# Designing a minibinder for a Gemmataceae DUF1569 domain-containing protein

Target sequence: MPDRRKLTFATLDDAVRDAENLFAKGYDKAGNWDLAQVCFHLAEWMRYPIEGYPQLPLVLRPVFWLVRTAASKKIRNKILTEGFQAGGRTMPQTVSEPGGNASEAVAKLKDVAERFQGHTGPIHPSPLFGPLNKGDALQLQLLHCAHHLSFLIPK

Starting binder sequence: SLPSFLASVIAKALRVAAGDGDDDDADDAYNGMQILIAAYYSNPDNFPESLEREVAEAERQRGEQQ

Predicted structure:
Amino acid sequence: MPDRRKLTFATLDDAVRDAENLFAKGYDKAGNWDLAQVCFHLAEWMRYPIEGYPQLPLVLRPVFWLVRTAASKKIRNKILTEGFQAGGRTMPQTVSEPGGNASEAVAKLKDVAERFQGHTGPIHPSPLFGPLNKGDALQLQLLHCAHHLSFLIPK
Amino acid sequence: SLPSFLASVIAKALRVAAGDGDDDDADDAYNGMQILIAAYYSNPDNFPESLEREVAEAERQRGEQQ
């Protein structure tokens, strides 16, 4: 498998441009997801802070509250300094079927990125990290984009 | 099992909160929360029975990329 890229994005526009370049040039995969899957996943997680997160099932809420109260700042700060870890599980509804329409998925990511950047209202508390200011929320989105796009290598 | 898995996640989080935990404990607590979410949302009617499969899948994916 090719080596994943090392990416850092200063803005969400830079991340969107990277996805557009992957679409225009084509790419090789260092990971399991195609471009449509990556863009769909990023767009879903990017819209949750501005539109609301899927609700946790009742049985899990006490455990999530405990972990969030006890450890979320350390976990968040580690991600902010070291980036996201490969190989984790995610919400399955944020992972689309392989072979989807990449042009539509890139356009969706661009639309959500524009809405995130223009959002002036409150940021919904993360079920994993709790309340976040917009600056920290943005930084996590940039790192998340860099993580998943790094598995796609432009030709 | 669900009680055993929850106990492990809780123990890791409490060690981190007490200042006894290392970076691996924080990572493990976070990954455990993601496994629980994945197990529930993949098939809510079969949760917690789906948890063992999601734990096995997460172990398999630890050596994979994404």

All structures and binding effects here are computed estimates, and none has been tested by experiment.

## 1. Tyr41→Phe

Q: Does Tyr41→Phe, in the binder's second helix, make it less effective at binding the target?

A: No, it is predicted to be more effective. Tyr41 hydrogen-bonds to the backbone of target Gln55 and rests on Pro92. Phenylalanine gives up that bond but lies against target Pro54, Met91, Pro92 and Gln93, suggesting that this largely nonpolar patch prefers a ring without a hydroxyl. This mutant becomes the baseline, the best design so far, on which the next is built.

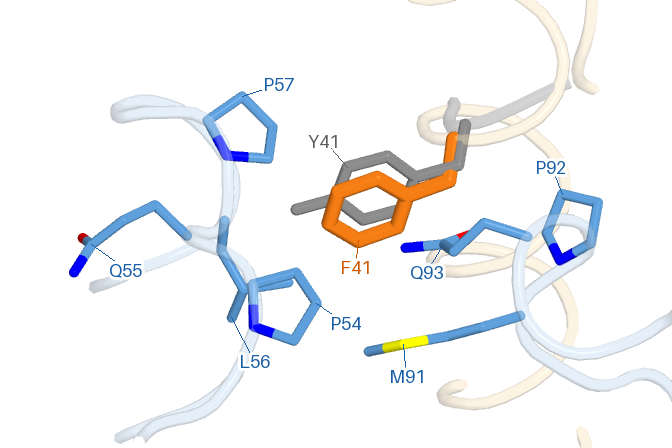
Tyr41→Phe near target Pro54, Gln55, Met91 and Pro92, with the old side chain gray, the new one orange and target residues blue. The close-ups each come from a single predicted structure, whose polar contacts are dashed; the discussion ignores those that don't recur across predictions.

## 2. Ile37→Met

Q: Is Ile37→Met, one turn earlier in that helix, likely to strengthen binding?

A: Yes, the prediction favors it. Isoleucine touches target Phe64, Met91 and Leu128, and methionine adds Leu56 and Pro127. Its longer, unbranched side chain probably fits this hydrophobic pocket more fully. Met37 joins the baseline.

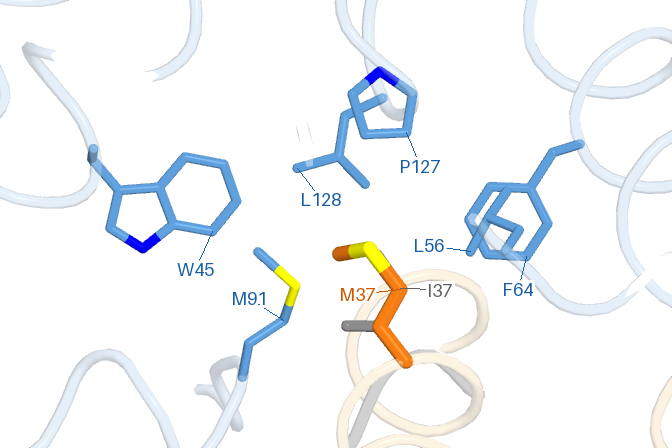
Ile37→Met among target Leu56, Phe64, Met91, Pro127 and Leu128.

## 3. Ala38→Gly

Q: Is the second-helix mutant Ala38→Gly an improvement over the baseline?

A: No, it is a predicted step backward. Both residues only graze the target near Pro92, but binder Phe41 now trades its contact with that proline for target Gln55 and Leu56. Glycine's flexibility may loosen the helix that positions the ring. Ala38 stays.

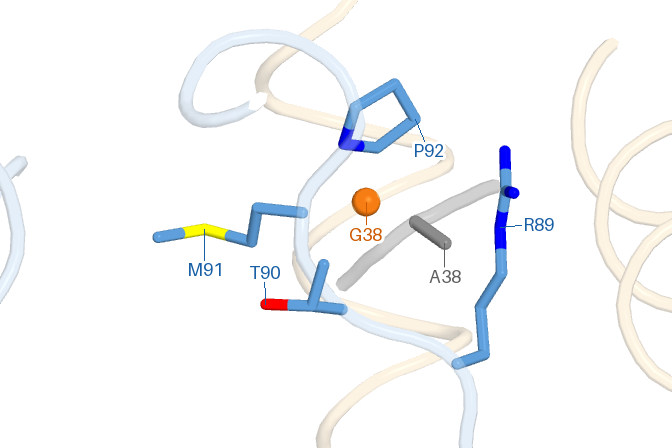
Ala38→Gly beside target Arg89, Thr90, Met91 and Pro92.

## 4. Gln66→Asn

Q: Does Gln66→Asn, at the binder's C-terminus, make binding less effective?

A: No, it is modeled as about equally effective. The shorter amide keeps hydrogen bonds to the backbone of target Asn32 and Gly87 and still touches Trp33. It loses target Phe151 and His148, while its backbone bonds to His147. These changes may offset each other, and the baseline keeps Gln66.

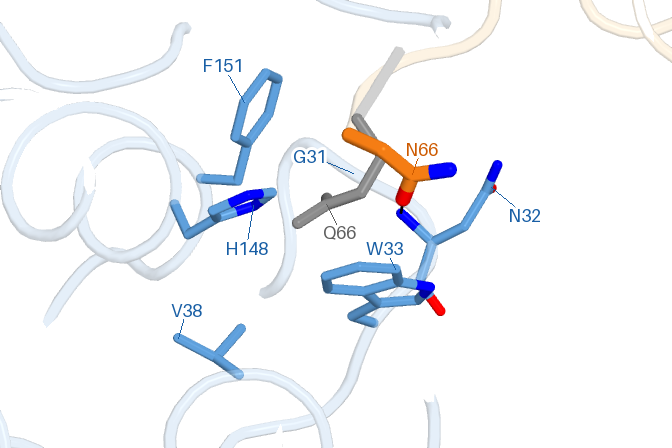
Gln66→Asn near target Asn32, Trp33, His148 and Phe151.

## 5. Asp27→Lys, Ala38→Arg, Glu64→Asp

Q: Are Asp27→Lys and Ala38→Arg in the second helix, with Glu64→Asp in the tail, likely to strengthen binding?

A: No, they are predicted to weaken it. Lys27 forfeits aspartate's salt bridge to target Lys78 and hydrogen bond to Gln85. Arg38 gains a bond to the backbone of target Thr90, while position 64 goes from faint contact to none that persists. The charge reversal near target Lys78 is a plausible cause, though it is not tested alone. The baseline is unchanged.

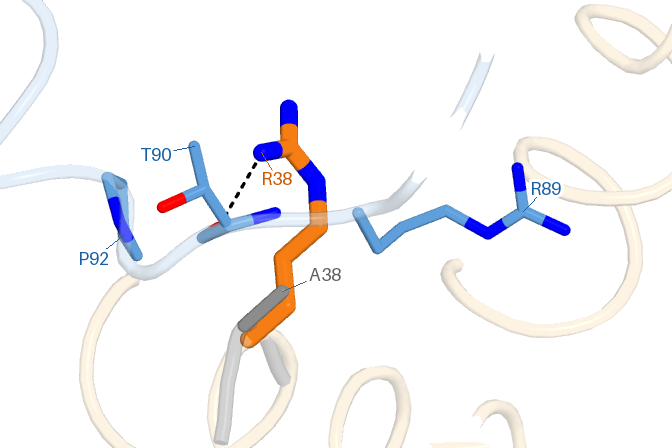
Ala38→Arg beside target Arg89, Thr90 and Pro92.

## 6. Ala13→Tyr

Q: Does Ala13→Tyr, in the binder's first helix, improve on the baseline?

A: No, the model rates it a step backward. Alanine sits against target Val67, and tyrosine also reaches Leu66, Ala71 and Ile75. The added contacts do not explain the loss, although a bulky ring could disturb how the helices meet. Ala13 is kept.

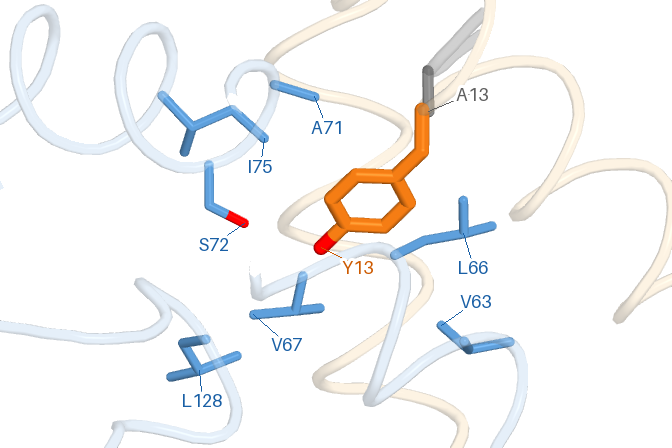
Ala13→Tyr against target Leu66, Val67, Ala71 and Ile75.

## 7. Phe41→Leu

Q: Does Phe41→Leu, in the second helix, leave the binder less effective?

A: Yes, it is expected to bind less well. Leucine holds target Pro54 and Met91 but lets go of Pro92 and Gln93, and binder Met37 loses target Leu56. With the tyrosine result, this suggests that the site wants a side chain both broad and nonpolar. Phe41 remains.

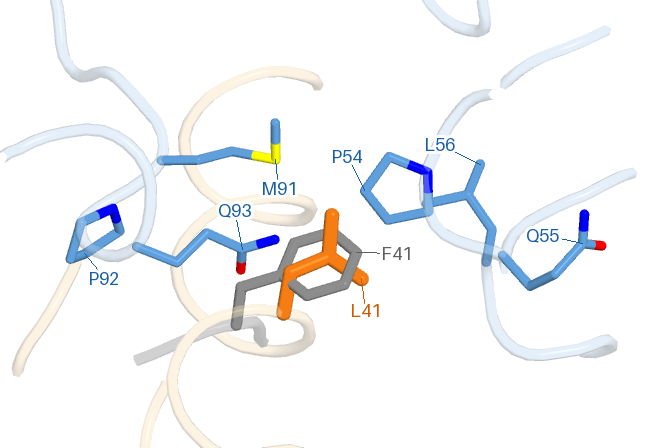
Phe41→Leu near target Pro54, Met91, Pro92 and Gln93.

## 8. Gln61→Arg

Q: Is Gln61→Arg, in the binder's third helix, likely to strengthen binding?

A: No, it is predicted to be neutral. Glutamine touches target Gly87 and hydrogen-bonds to Arg89. The new arginine still leans on target Arg89, but loses the bond and brings like charges together. The contacts leave the lack of a penalty unexplained. The baseline retains Gln61.

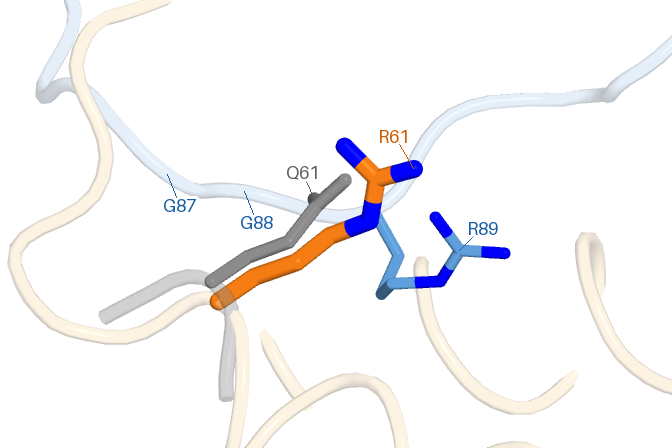
Gln61→Arg beside target Gly87, Gly88 and Arg89.

## 9. Met37→Arg

Q: Is the second-helix mutant Met37→Arg an improvement over the baseline?

A: No, it is a computed setback. Arginine keeps target Leu56, Phe64 and Met91 and reaches Trp45, but loses Pro127 and Leu128. It has the length for this pocket, yet placing a charge among hydrophobic residues with no acidic partner is probably costly. Met37 stays.

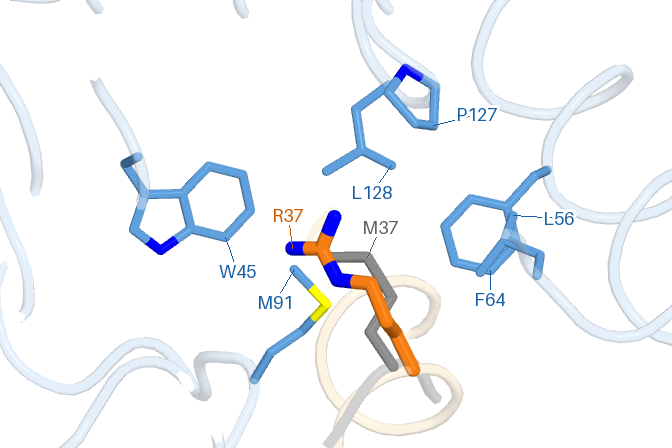
Met37→Arg among target Trp45, Leu56, Phe64, Met91 and Leu128.

## 10. Gln34→Leu, Glu57→Ala, Gln61→Asp

Q: Do Gln34→Leu in the second helix, plus Glu57→Ala and Gln61→Asp in the third, make binding less effective?

A: No, the mutant is predicted to be more effective. All three positions lie near target Arg89. Leu34 replaces a hydrogen bond to its backbone with packing, and still touches target Leu128. Ala57 gives up a salt bridge to that arginine, while Asp61 forms one in place of glutamine's hydrogen bond. Binder Ala13 and Leu14 also meet target Leu66. No single substitution can be credited, and all three enter the baseline.

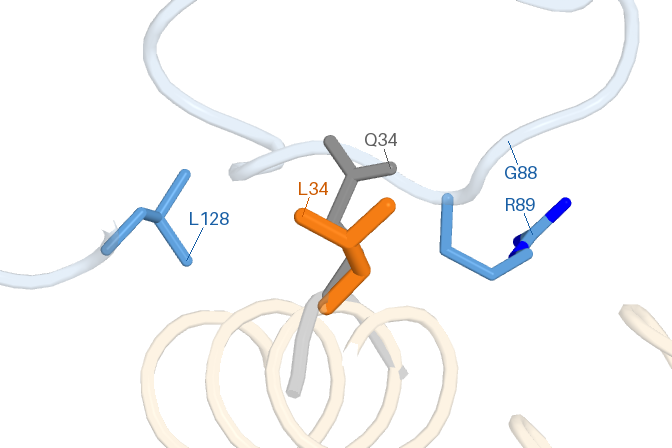
Gln34→Leu near target Gly88, Arg89 and Leu128.

## 11. Asp61→Ala

Q: Is Asp61→Ala, in the third helix, likely to strengthen binding?

A: No, the computed effect is about neutral. The salt bridge to target Arg89 disappears, and alanine simply touches Gly87. That bridge therefore seems an unlikely source of the previous gain, and position 61 looks tolerant of charge and size alike. Asp61 stays in the baseline.

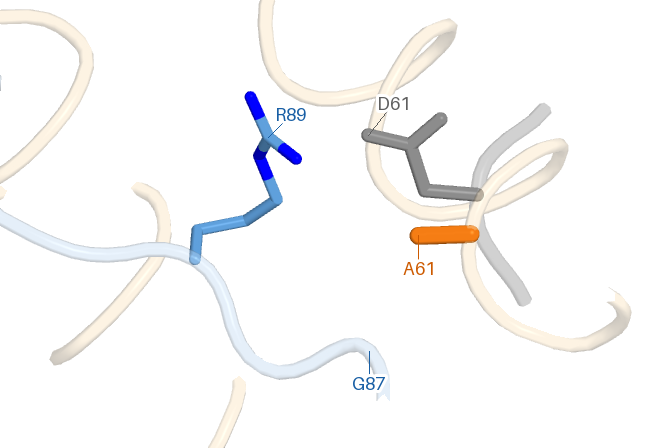
Asp61→Ala beside target Gly87 and Arg89.

## 12. Leu34→Gln, Phe41→Tyr

Q: Does restoring two starting residues of the second helix, through Leu34→Gln and Phe41→Tyr, improve on the baseline?

A: No, it is a large predicted step backward. Both keep their packing partners and add hydrogen bonds to the target backbone, Gln34 at Arg89 and Tyr41 at Pro54 and Gln55. These bonds may not repay the cost of stripping water from polar groups. The first mutant implicates tyrosine, but glutamine's share is unknown. Neither is adopted.

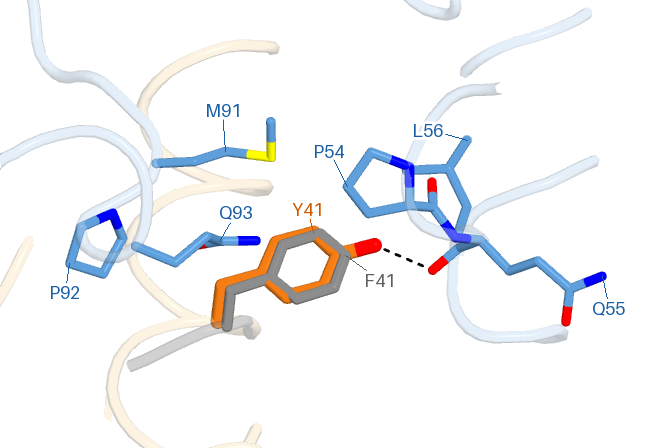
Phe41→Tyr near target Pro54, Gln55, Met91 and Pro92.

## 13. Ile10→Met, Glu54→Arg, Gln65→Lys

Q: Do Ile10→Met in the first helix, Glu54→Arg in the third and Gln65→Lys in the tail make the binder less effective?

A: Yes, far less effective in the model. Met10 preserves the contacts with target Val63 and Leu66. Arg54 loses the salt bridge to target Arg89, and binder Ala58 and Asp61 part from that arginine too. Lys65 gives up target Asn32 and Phe151 as steady partners. Reversing the charge at position 54 may dislodge the third helix, though the substitutions cannot be separated. The baseline stands.

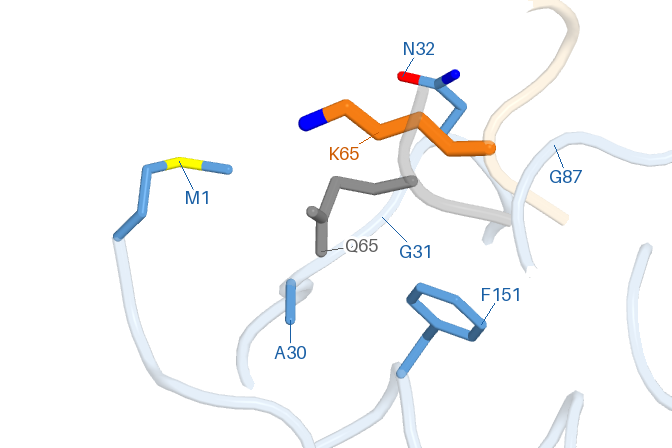
Gln65→Lys near target Asn32, Gly87 and Phe151.

## 14. Ala29→Leu, Glu64→Arg

Q: Are Ala29→Leu in the second helix and Glu64→Arg in the tail likely to strengthen binding?

A: Yes, stronger binding is predicted. Leucine meets target Val67, as alanine does, but offers more nonpolar surface. Arg64, like the glutamate, only brushes target Ala86 and Gly87. Nearby, binder Asp27 gains packing with target Lys78, and binder Tyr30 with target Ile79. The second helix may be better seated, but either substitution could be responsible. Both join the baseline.

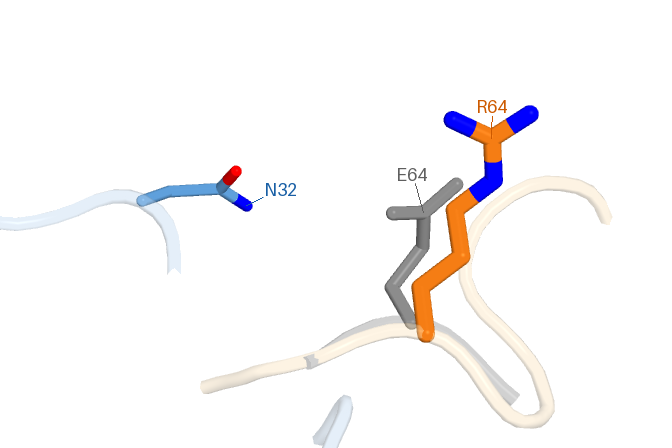
Glu64→Arg near target Asn32.

## 15. Leu36→Asp

Q: Is the second-helix mutant Leu36→Asp an improvement over the baseline?

A: No, it is predicted to be much worse. Leucine nestles against target Leu60 and Phe64. With aspartate, the model finds no reliable arrangement of the complex, so new contacts cannot be described. A short, charged side chain is presumably a poor match for this oily surface. Leu36 is kept.

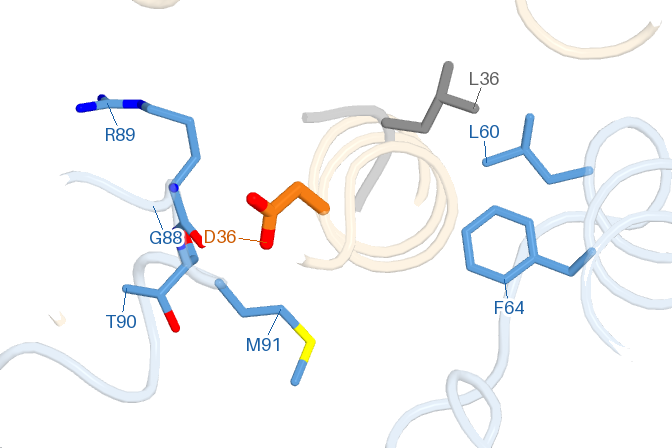
Leu36→Asp near target Leu60 and Phe64, with the mutant laid onto the baseline's pose.

## 16. Asp27→Glu, Tyr30→Met, Met37→Leu

Q: Do Asp27→Glu, Tyr30→Met and Met37→Leu, all in the second helix, make binding less effective?

A: Yes, weaker binding is expected. Glu27 keeps the salt bridge to target Lys78 but not the hydrogen bond to Gln85. Met30 retains tyrosine's contacts with target Ile75, Ile79 and Phe129 and adds Phe84. Leu37 holds target Phe64 and Met91 but loses Leu128. Each substitution broadly preserves chemical character, so shape may matter, though the culprit is unresolved. None is carried forward.

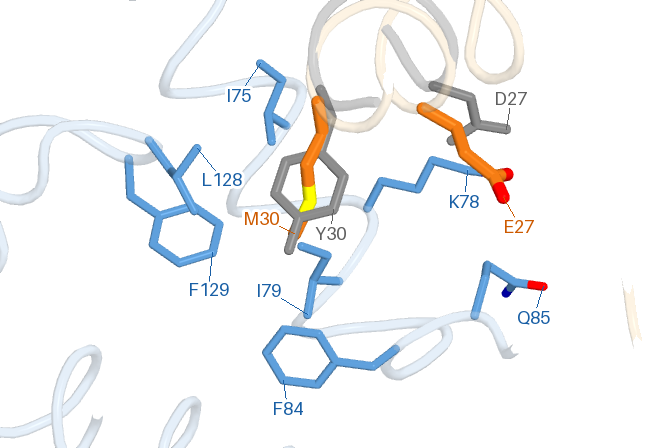
Tyr30→Met and Asp27→Glu near target Ile75, Lys78, Ile79, Gln85 and Phe129.

## 17. Gln66→Ser

Q: Is Gln66→Ser, at the end of the tail, likely to strengthen binding?

A: No, it is modeled as roughly neutral. Glutamine lies against target Gly31, Asn32, Trp33 and Phe151 and pairs its backbone with Gly87, whereas serine makes only glancing contact. Since asparagine is also tolerated, this terminal side chain probably contributes little despite its many neighbors. The baseline keeps Gln66.

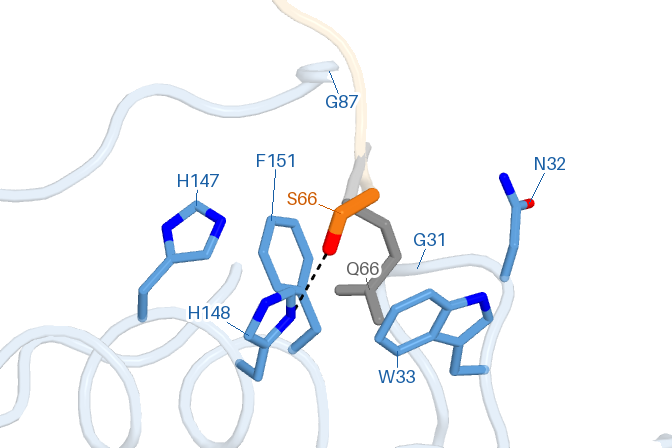
Gln66→Ser near target Asn32, Trp33, Gly87 and Phe151.

## 18. Ile10→Tyr, Asn31→Gln, Arg64→Leu

Q: Does combining Ile10→Tyr in the first helix, Asn31→Gln in the second and Arg64→Leu in the tail improve on the baseline?

A: No, the prediction puts it behind. Tyr10 still covers target Val63 and Leu66 and adds a hydrogen bond to the Val63 backbone. Positions 31 and 64 hardly reach the target before or after, though binder Gln65 loses target Gly31. These small shifts offer no clear explanation. The baseline is retained.

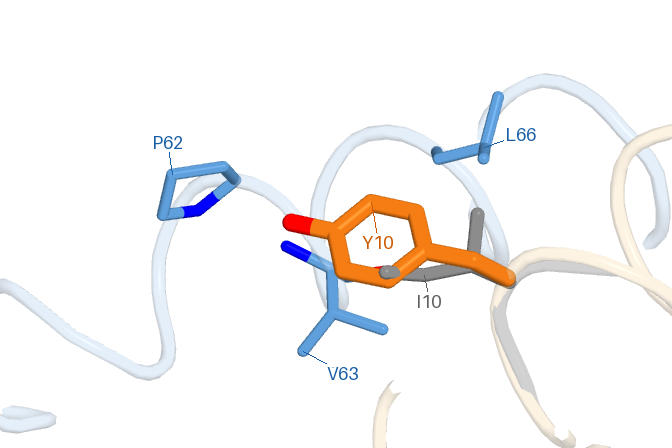
Ile10→Tyr beside target Pro62, Val63 and Leu66.

## 19. Phe41→Tyr, Ala57→Glu, Gln65→Asp

Q: Do Phe41→Tyr in the second helix, Ala57→Glu in the third and Gln65→Asp in the tail make the binder less effective?

A: Yes, the predicted loss is large. Tyr41 bonds to the backbone of target Gln55 and trades Pro54 for Pro57. Glu57 restores a salt bridge to target Arg89, while Asp65 loses a backbone hydrogen bond to target Asn32. The result fits tyrosine's earlier showing, though the other substitutions may contribute. All three are discarded.

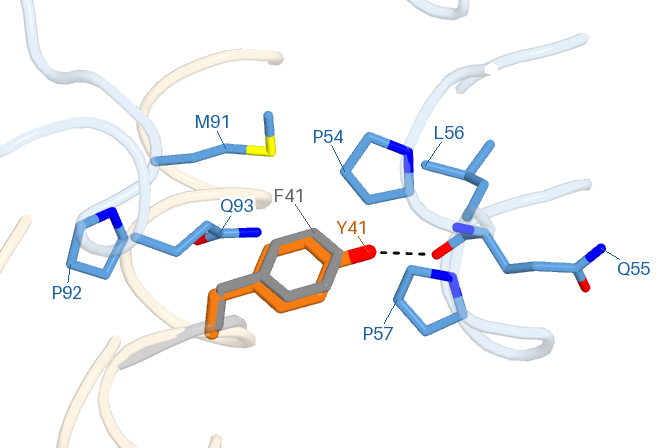
Phe41→Tyr near target Pro54, Gln55, Pro57, Met91 and Pro92.

## The best design and what the target wants

The best design is mutant 14, which carries Ala29→Leu, Gln34→Leu, Ile37→Met, Tyr41→Phe, Glu57→Ala, Gln61→Asp and Glu64→Arg. Its interface is modeled with confidence, and it is predicted to bind far better than the starting design.

Final binder sequence: SLPSFLASVIAKALRVAAGDGDDDDADDLYNGMLILMAAYFSNPDNFPESLEREVAAAERDRGRQQ

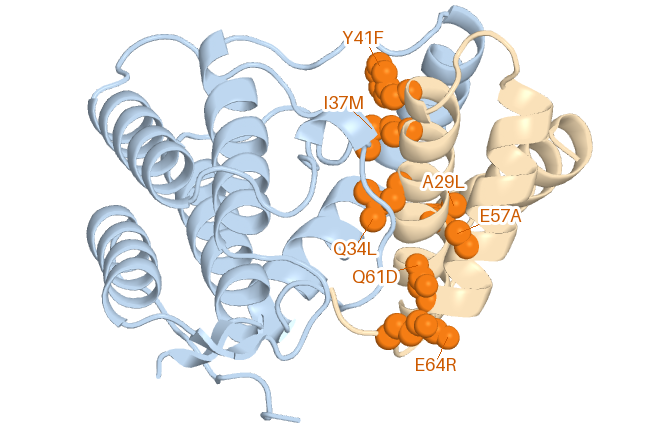
The whole final complex, with the target pale blue, the binder pale orange and side chains that differ from the start as orange spheres.

The predictions favor a well-fitted hydrophobic face on the binder's second helix. The clearest preferences are leucine at 36 against target Leu60 and Phe64, flexible methionine at 37 among target Phe64, Met91 and Leu128, and phenylalanine at 41 beside target Pro54 and Pro92. Binder Leu29, Tyr30, Met33 and Leu34 extend this face, while Leu6, Ile10 and Ala13 in the first helix cover target Val63, Leu66 and Val67.

Around that core, the predictions appear to favor acidic residues at binder positions 27 and 54, opposite target Lys78 and Arg89, although this evidence comes from combined substitutions. Positions 61 and 66 tolerate varied side chains.

The modeled results argue against charge at 36 or 37, tyrosine or leucine at 41, glycine at 38 and a bulky ring at 13. An added hydrogen bond or salt bridge does not reliably improve predicted binding here, and the best-supported gains come from matching nonpolar shape.